User: A phenylalanine sits among charged residues and small alanines on a helical face of my target, dTDP-4-dehydrorhamnose reductase from Phyllobacteriaceae.

The target sequence is: MKILVTGMNGQLARSLAARAQGGGIELVLAGRPELDLENPLTFAPILKSVAPHMVINAAAHTGVDQQEDEPQRAFRINAEAPAELARLTRLAAIPIIQVSTDYVFDGKSSEPYVESDGPNPQTVYGRSKLAGEQAVRSENPDHLAVRTAWVFSRYGRNFVKTILSAAQKRKRLQVVVDQFGNPTEAHDLADGLLAAARFWRDHQGFPQGLYHLAGQGRASWYEVARQVLEVSKAMGGPIAEVEPIVSDQWVAKALRPANSELNSERFANDFGYSAGDWPDRVSCVVGNLIKDSVIGQDTQEADRVSVAPQFSKPTDEAV

The starting minibinder, 63 residues long, is: SEEDFSEEELRRIREILLERVKQGIPYVGIIRKGDYIYRVAAYEKDGKLQVFIFRYPDPYRRR

The predicted pose of the binder on its target:
């Protein structure tokens, strides 16, 4: 089965390439200029030349704060591009998997969100991604939308790598303690999407059109930062203290939800797949980063630095 | 693109969008005009309607 994946350098695209080895799946990663989410005229030629059996749209504009200043570009990448991909995949009689976000929720629930919960996005990012979900659903009946949260990996930019980098330069870090979610390792997200792809191959359809898939266990950003630095210290990596701060001490251009936990039970029930526990996954990623990379000890002495939970690049990159 | 629509057409489009947009929940739809298909996305923020229009050649247009 040949799968076209949008993006080349994003966390999820790289994780899909690493996890799809064997098992009768061939991945074709496509990015600019051959597949440009800002230029939908590029989509039909690449679909024709690759002739895939499925598309995974893993690419998105994930700069949450930047999108508040660029709403038209956000909707072009996160809504228009998925709509056109879904239309073209329908015409080719193939399925599409659309990766979405916890930012579709307003974060006011005290419980993890289920797929039946009504969305109420508060950011341009969240609104544009939800518009992409709606467009994919309307354009291709053979679709799957998968919402995830707090993606990290050894690849690209993410919160885990930001904490390690900051700890090289500073002795003390300030991290928000009152925002909660499910840290999701990108290899686990990739394994889940590949399980869904194999399900479609074997059954010629998806059980339902909408799922949540995120890492197991609740975390605050503060707790993630503590786990990163505990593992780093144990392995001879960067050392820093983490000070908890409340979100009202932090002014961000885009609103950050207080709760972005996703319940992934539907995905487990229908596909037989669950992501790993976040403390174990953070430990694995930090361990690999320290072993494989020279993360130099920065002796710079500085006061506090606040670390924002924002880690994405524009276009061609995954969540 | 908004340039492809008259002021009367834009007013009518905005009236329809206002009826369909829920607070903070986007609407996505299609308009066919001439040789083009237009994808429309809209949402409400701070009492103001935000509208995005993207143009595509209609694959069934006559030449």
């Amino acid at each position: 089965m040949k799968i076209l994946v949008t993006g080349m350098n994003g966390q999820l695209a790289r994780s899909l390439a690493a996890r799809a080895q064997g098992g009768g799946i061939e991945l074709v990663l496509a990015g600019r200029p051959e597949l440009d989410l800002e230029n939908p005229l590029t989509f039909a030629p690449i679909l024709k030349s690759v002739a895939p059996h499925m598309v995974i749209n893993a690419a998105a504009h994930t700069g949450v704060d930047q999108q508040e200043d660029e709403p038209q570009r956000a909707f072009r990448i996160n809504a228009e591009a998925p709509a056109e991909l879904a239309r073209l995949t329908r015409l080719a009689a193939i399925p599409i998997i659309q990766v979405s976000t916890d930012y579709v929720f307003d974060g006011k629930s005290s419980e993890p969100y289920v797929e039946s919960d009504g969305p109420n996005p508060q950011t341009v990012y969240g609104r544009s991604k939800l518009a992409g979900e709606q467009a994919v659903r309307s354009e291709n009946p053979d679709h799957l939308a998968v919402r995830t949260a707090w993606v990290f990996s050894r690849y690209g930019r993410n919160f885990v790598k930001t904490i390690l980098s900051a700890a090289q330069k500073r002795k003390r870090l300030q991290v928000v303690v009152d925002q909660f979610g499910n840290p999701t390792e990108a290899h686990d997200l990739a394994d889940g999407l590949l399980a869904a792809a194999r399900f479609w191959r074997d059954h010629q359809g998806f059980p339902q059109g909408l799922y949540h898939l995120a890492g197991q266990g609740r975390a605050s950003w503060y707790e993630v930062a503590r786990q990163v630095l505990e593992v780093s210290k144990a392995m001879g990596g960067p050392i820093a203290e983490v000070e908890p701060i409340v979100s009202d001490q932090w002014v961000a251009k885009a609103l950050r939800p207080a709760n972005s936990e996703l319940n992934s039970e539907r995905f487990a029930n229908d596909f037989g797949y669950s992501a790993g526990d976040w403390p174990d996954r953070v430990s694995c990623v930090v361990g690999n980063l320290i072993k494989d990379s020279v993360i130099g000890q920065d002796t710079q002495e500085a006061d506090r630095v606040s670390v924002a939970p924002q880690f994405s690049k524009p276009t061609d990159e995954a969540v | 693109s908004e340039e492809d629509f008259s002021e009367e057409e834009l007013r009518r489009i905005r009236e329809i969008l206002l009826e369909r947009v829920k607070q903070g929940i986007p609407y996505v739809g299609i308009i066919r005009k001439g040789d083009y298909i237009y994808r429309v996305a809209a949402y409400e923020k701070d009492g103001k309607l935000q509208v995005f229009i993207f143009r595509y050649p209609d694959p069934y247009r006559r030449r």

How should I read the comparisons?

Expert: Every structure and every effect on binding here comes from computation, with no experiment behind it. Each mutant is compared with the parent, meaning the best design so far.

User: What does F54D do in the binder's third strand?

Expert: The predicted effect is negative. An aromatic ring gives way to a small acid, but neither design docks reliably, so contacts cannot explain the result.

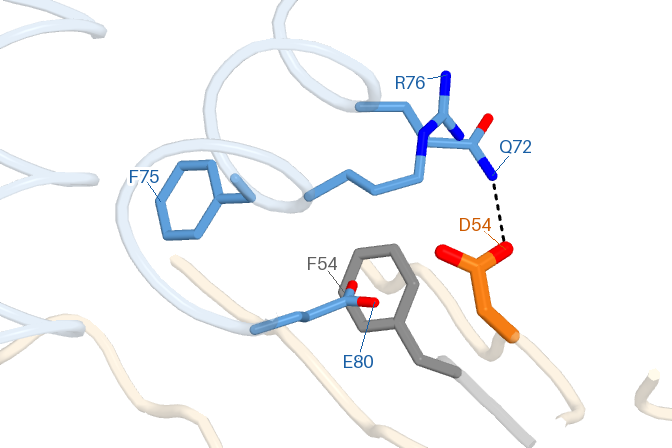
F54D is shown with target Q72, F75, R76 and E80, with the old side chain gray, the new one orange and target residues blue. The close-ups each come from a single predicted structure, whose polar contacts are dashed; some don't hold up in repeat predictions, and the text doesn't count them.

User: What about G24V in a loop, together with F52V in the third strand?

Expert: This mutant underperforms in silico. It loses a flexible glycine and an aromatic ring, but their effects cannot be separated, and its placement is uncertain.

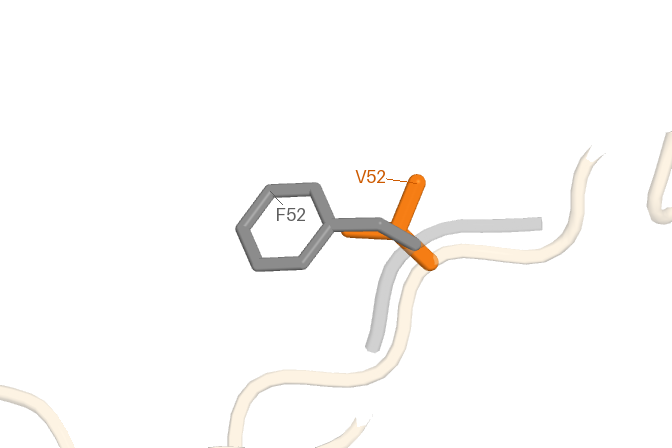
F52V is shown with the parent laid onto the mutant's pose and no target residue close enough to draw.

User: And F54M?

Expert: It also underperforms in silico, again without a dependable pose. Since both aspartate and hydrophobic methionine fall short, the ring itself may matter.

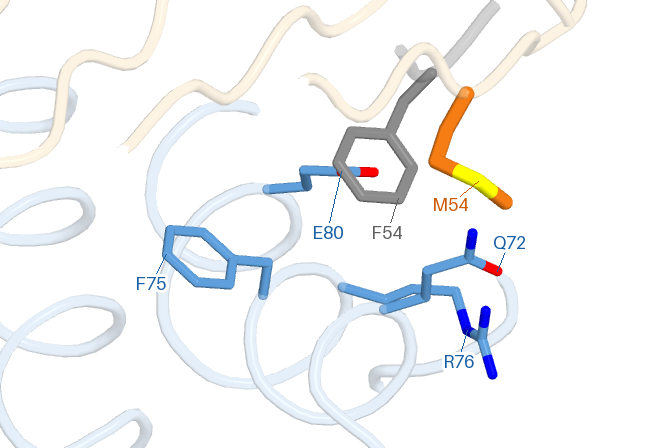
F54M is shown with target Q72, F75, R76 and E80.

User: How does the loop change Y27E fare?

Expert: The predicted effect is neutral, so the parent stays. Neither tyrosine nor glutamate yields an interface reliable enough to interpret.

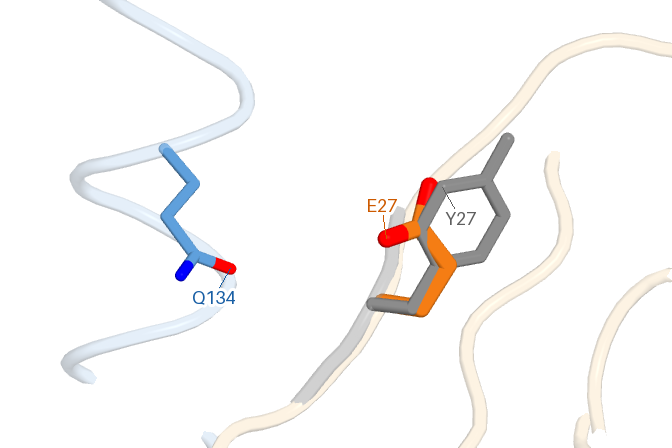
Y27E is shown with target Q134.

User: What about Q23V in the first helix?

Expert: It performs about the same in silico and is not kept. Trading a polar amide for a branched hydrophobic group leaves the docking unresolved.

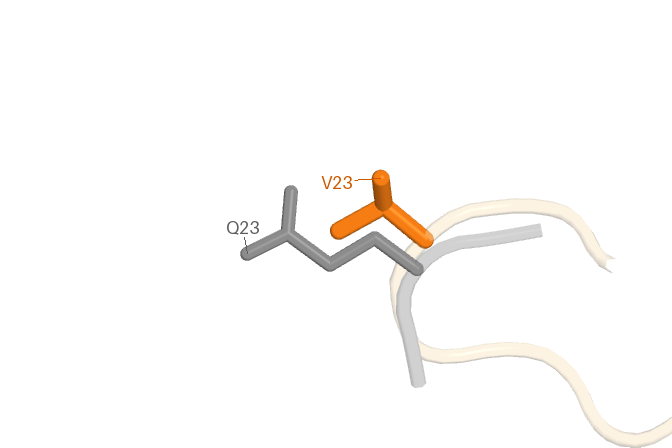
Q23V is shown with no target residue close enough to draw.

User: And G24L?

Expert: The predicted effect is negative. The loop may need backbone angles that favor glycine, which would also fit the mutant containing G24V, but there are no trustworthy contacts to compare.

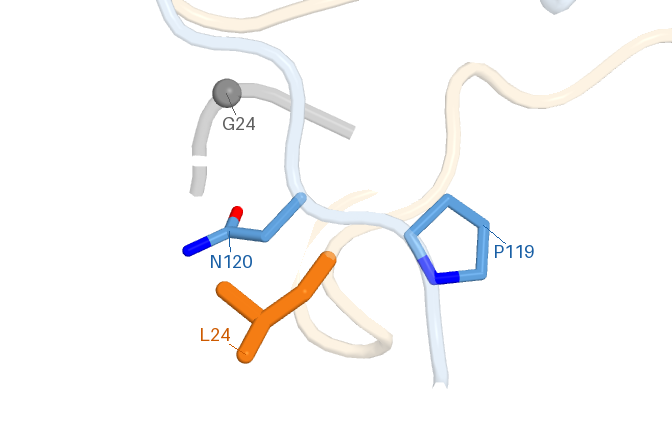
G24L is shown with target P119 and N120, with the parent laid onto the mutant's pose.

User: What does A41F do in the second strand?

Expert: It outperforms the parent in silico by a wide margin and becomes the new parent. With alanine the binder has no clear placement; now F41 rests against target F75, A79, E80, A131 and A135. The small target alanines probably leave a hollow beside F75 that the ring fills, anchoring the binder.

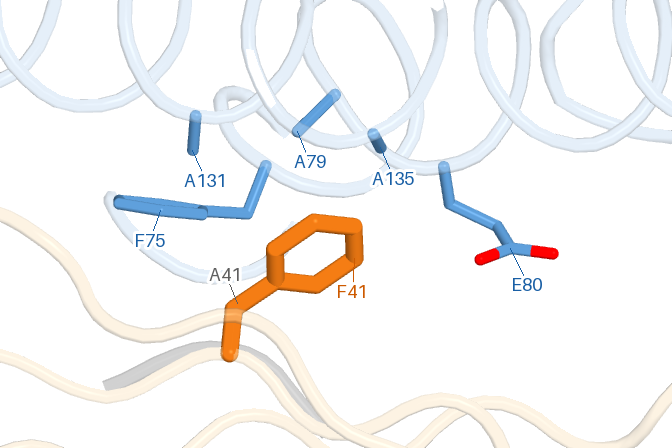
A41F is shown with target F75, A79, E80, A131 and A135.

User: What about R39H on the same strand?

Expert: The predicted effect is strongly negative. Binder R39 lies against target E80 and A83 and forms salt bridges with E80 and E139, despite the nearby positive charge of target R87. With histidine, the docking becomes uncertain. Shorter and mostly uncharged, it presumably cannot span those glutamates.

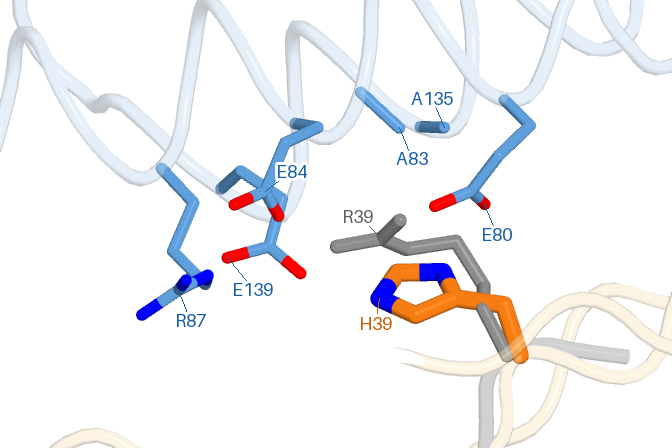
R39H is shown with target E80, A83, E84, R87, A135 and E139, with the mutant laid onto the parent's pose.

User: And Y43Q, further along that strand?

Expert: It underperforms badly in silico. Like tyrosine, glutamine touches target F75 and R127, and it adds a hydrogen bond to R127, but the pose shifts. Binder Y27 gains contacts with target A135 and E139, and binder R39 bridges to target E84. Meanwhile, binder V28 leaves target A135, and binder Y56 loses target R87 and E139. The new bonds apparently cannot replace a broad aromatic surface.

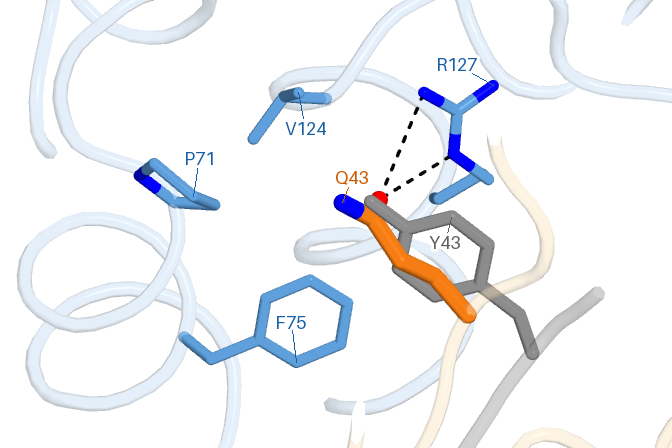
Y43Q is shown with target P71, F75, V124 and R127.

User: How does V28T in the first strand fare?

Expert: Its predicted effect is large and negative. Both side chains touch target A135, so that contact alone does not explain it. Binder R39 trades target E80 for E84, while binder Y56 leaves target R87 and gains P40 and E80. A hydroxyl in place of a methyl may unsettle the surrounding packing.

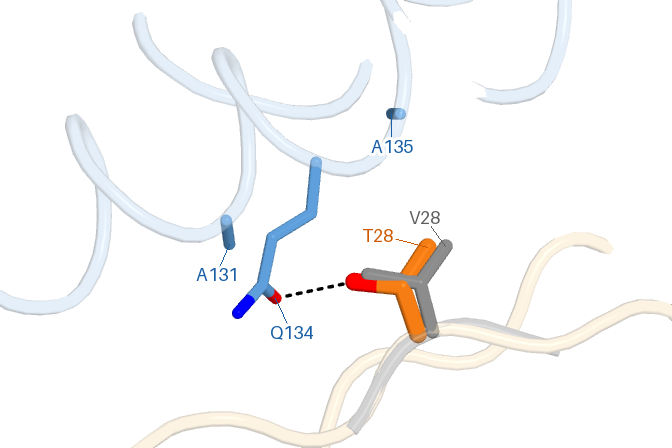
V28T is shown with target A131, Q134 and A135.

User: What about F41P?

Expert: This mutant heavily underperforms in silico. The ring that meets target F75, A79, E80, A131 and A135 is gone, and so is any reliable pose. Like alanine, proline probably leaves the hollow unfilled, and it may also distort the strand.

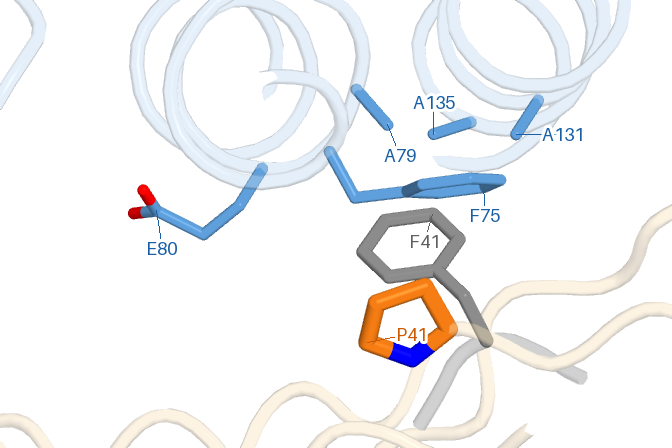
F41P is shown with target F75, A79, E80, A131 and A135.

User: What happens with the loop changes I25Y and D58N together?

Expert: The predicted effect is sharply negative. Binder I25 touches target P119, whereas tyrosine meets Q134. Binder D58 only grazes target R87, and asparagine has no lasting partner. Binder R39 gains a salt bridge to target E84, but binder Y56 loses its hydrogen bond to target E139, and binder P57 leaves target P40 and E84. Neither change can be blamed alone.

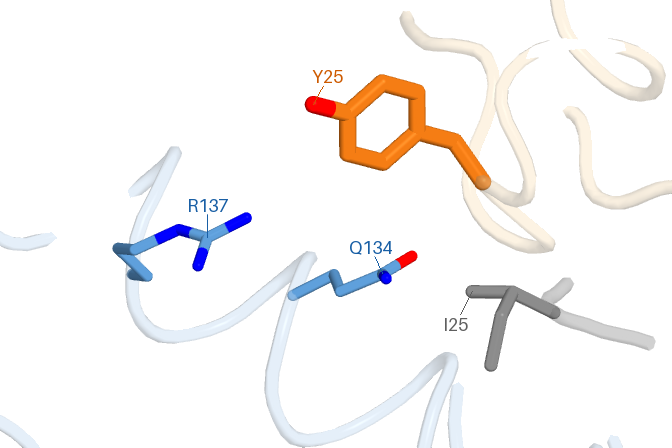
I25Y is shown with target Q134 and R137, with the parent laid onto the mutant's pose.

User: And L17A in the first helix, with P26L in the loop?

Expert: The pair outperforms the parent in silico, and both changes are carried forward alongside A41F. Binder position 17 makes no consistent target contact either way. L26 keeps proline's packing against target L130 and A131 and its backbone hydrogen bond to Q134, and also reaches R127.

Target Q134 gains hydrogen bonds with the backbone of binder G24 and Y27, plus packing from Y27. Binder V28, Y56 and P57 lose target A135, E139 and P40, respectively. A better-seated loop may explain the gain, though neither change is tested alone.

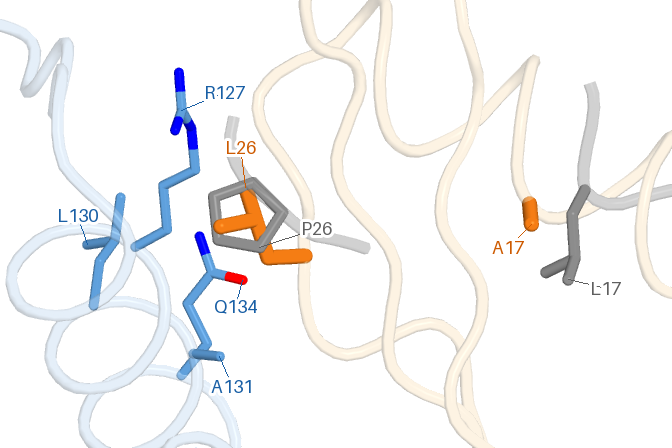
P26L and L17A are shown with target R127, L130, A131 and Q134.

User: What about R39H combined with F52T?

Expert: The predicted effect is strongly negative. Histidine touches target A83 and hydrogen-bonds to E84, but arginine's salt bridges to E80, E84 and E139 disappear. Binder F52 covers target P71, Q72 and F75, while threonine holds no steady contact. Binder L26 also loses target L130, and binder K45 parts from target E68 and the like-charged R127, although binder Y27 gains packing against target E139. R39H alone is already costly in an earlier parent, so the share due to F52T is unclear.

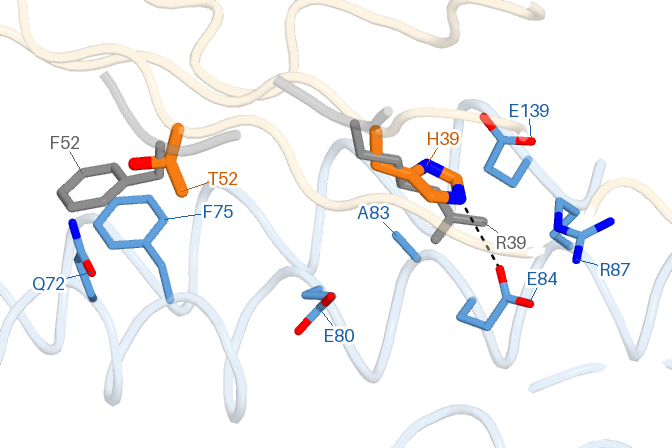
R39H and F52T are shown with target Q72, F75, E80, A83, E84, R87 and E139.

User: Which design is best overall?

Expert: The one carrying L17A, P26L and A41F, which far outperforms the start in silico and has a confidently predicted interface.

Its sequence is: SEEDFSEEELRRIREIALERVKQGILYVGIIRKGDYIYRVFAYEKDGKLQVFIFRYPDPYRRR

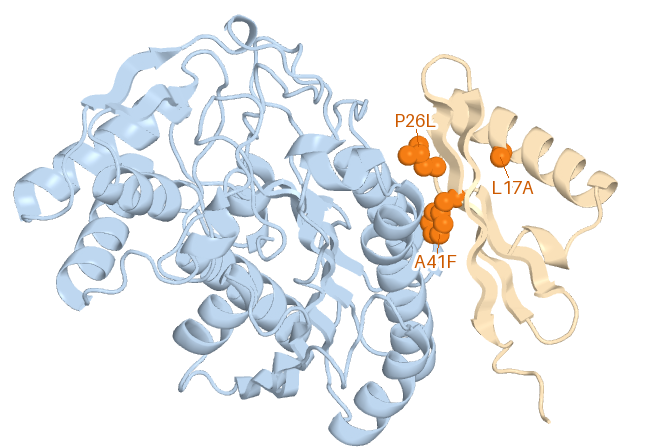
The final complex is shown with the target pale blue, the binder pale orange and side chains that differ from the start as orange spheres.

User: What does this target want from a binder?

Expert: The predictions favor aromatic side chains around target F75: above all binder F41 over the neighboring alanines, supported by Y43, F52 and F54. They also favor a long, positive side chain at binder position 39, facing target E80, E84 and E139. In the best model, binder K45 pairs with target E68, hydrophobic binder L26 lies against target R127, L130 and A131, and the loop's backbone hydrogen-bonds to target Q134.

They favor keeping binder G24 and V28, and avoiding alanine or proline at 41, histidine at 39, and the loss of rings at 43 and 54, even in exchange for a new hydrogen bond.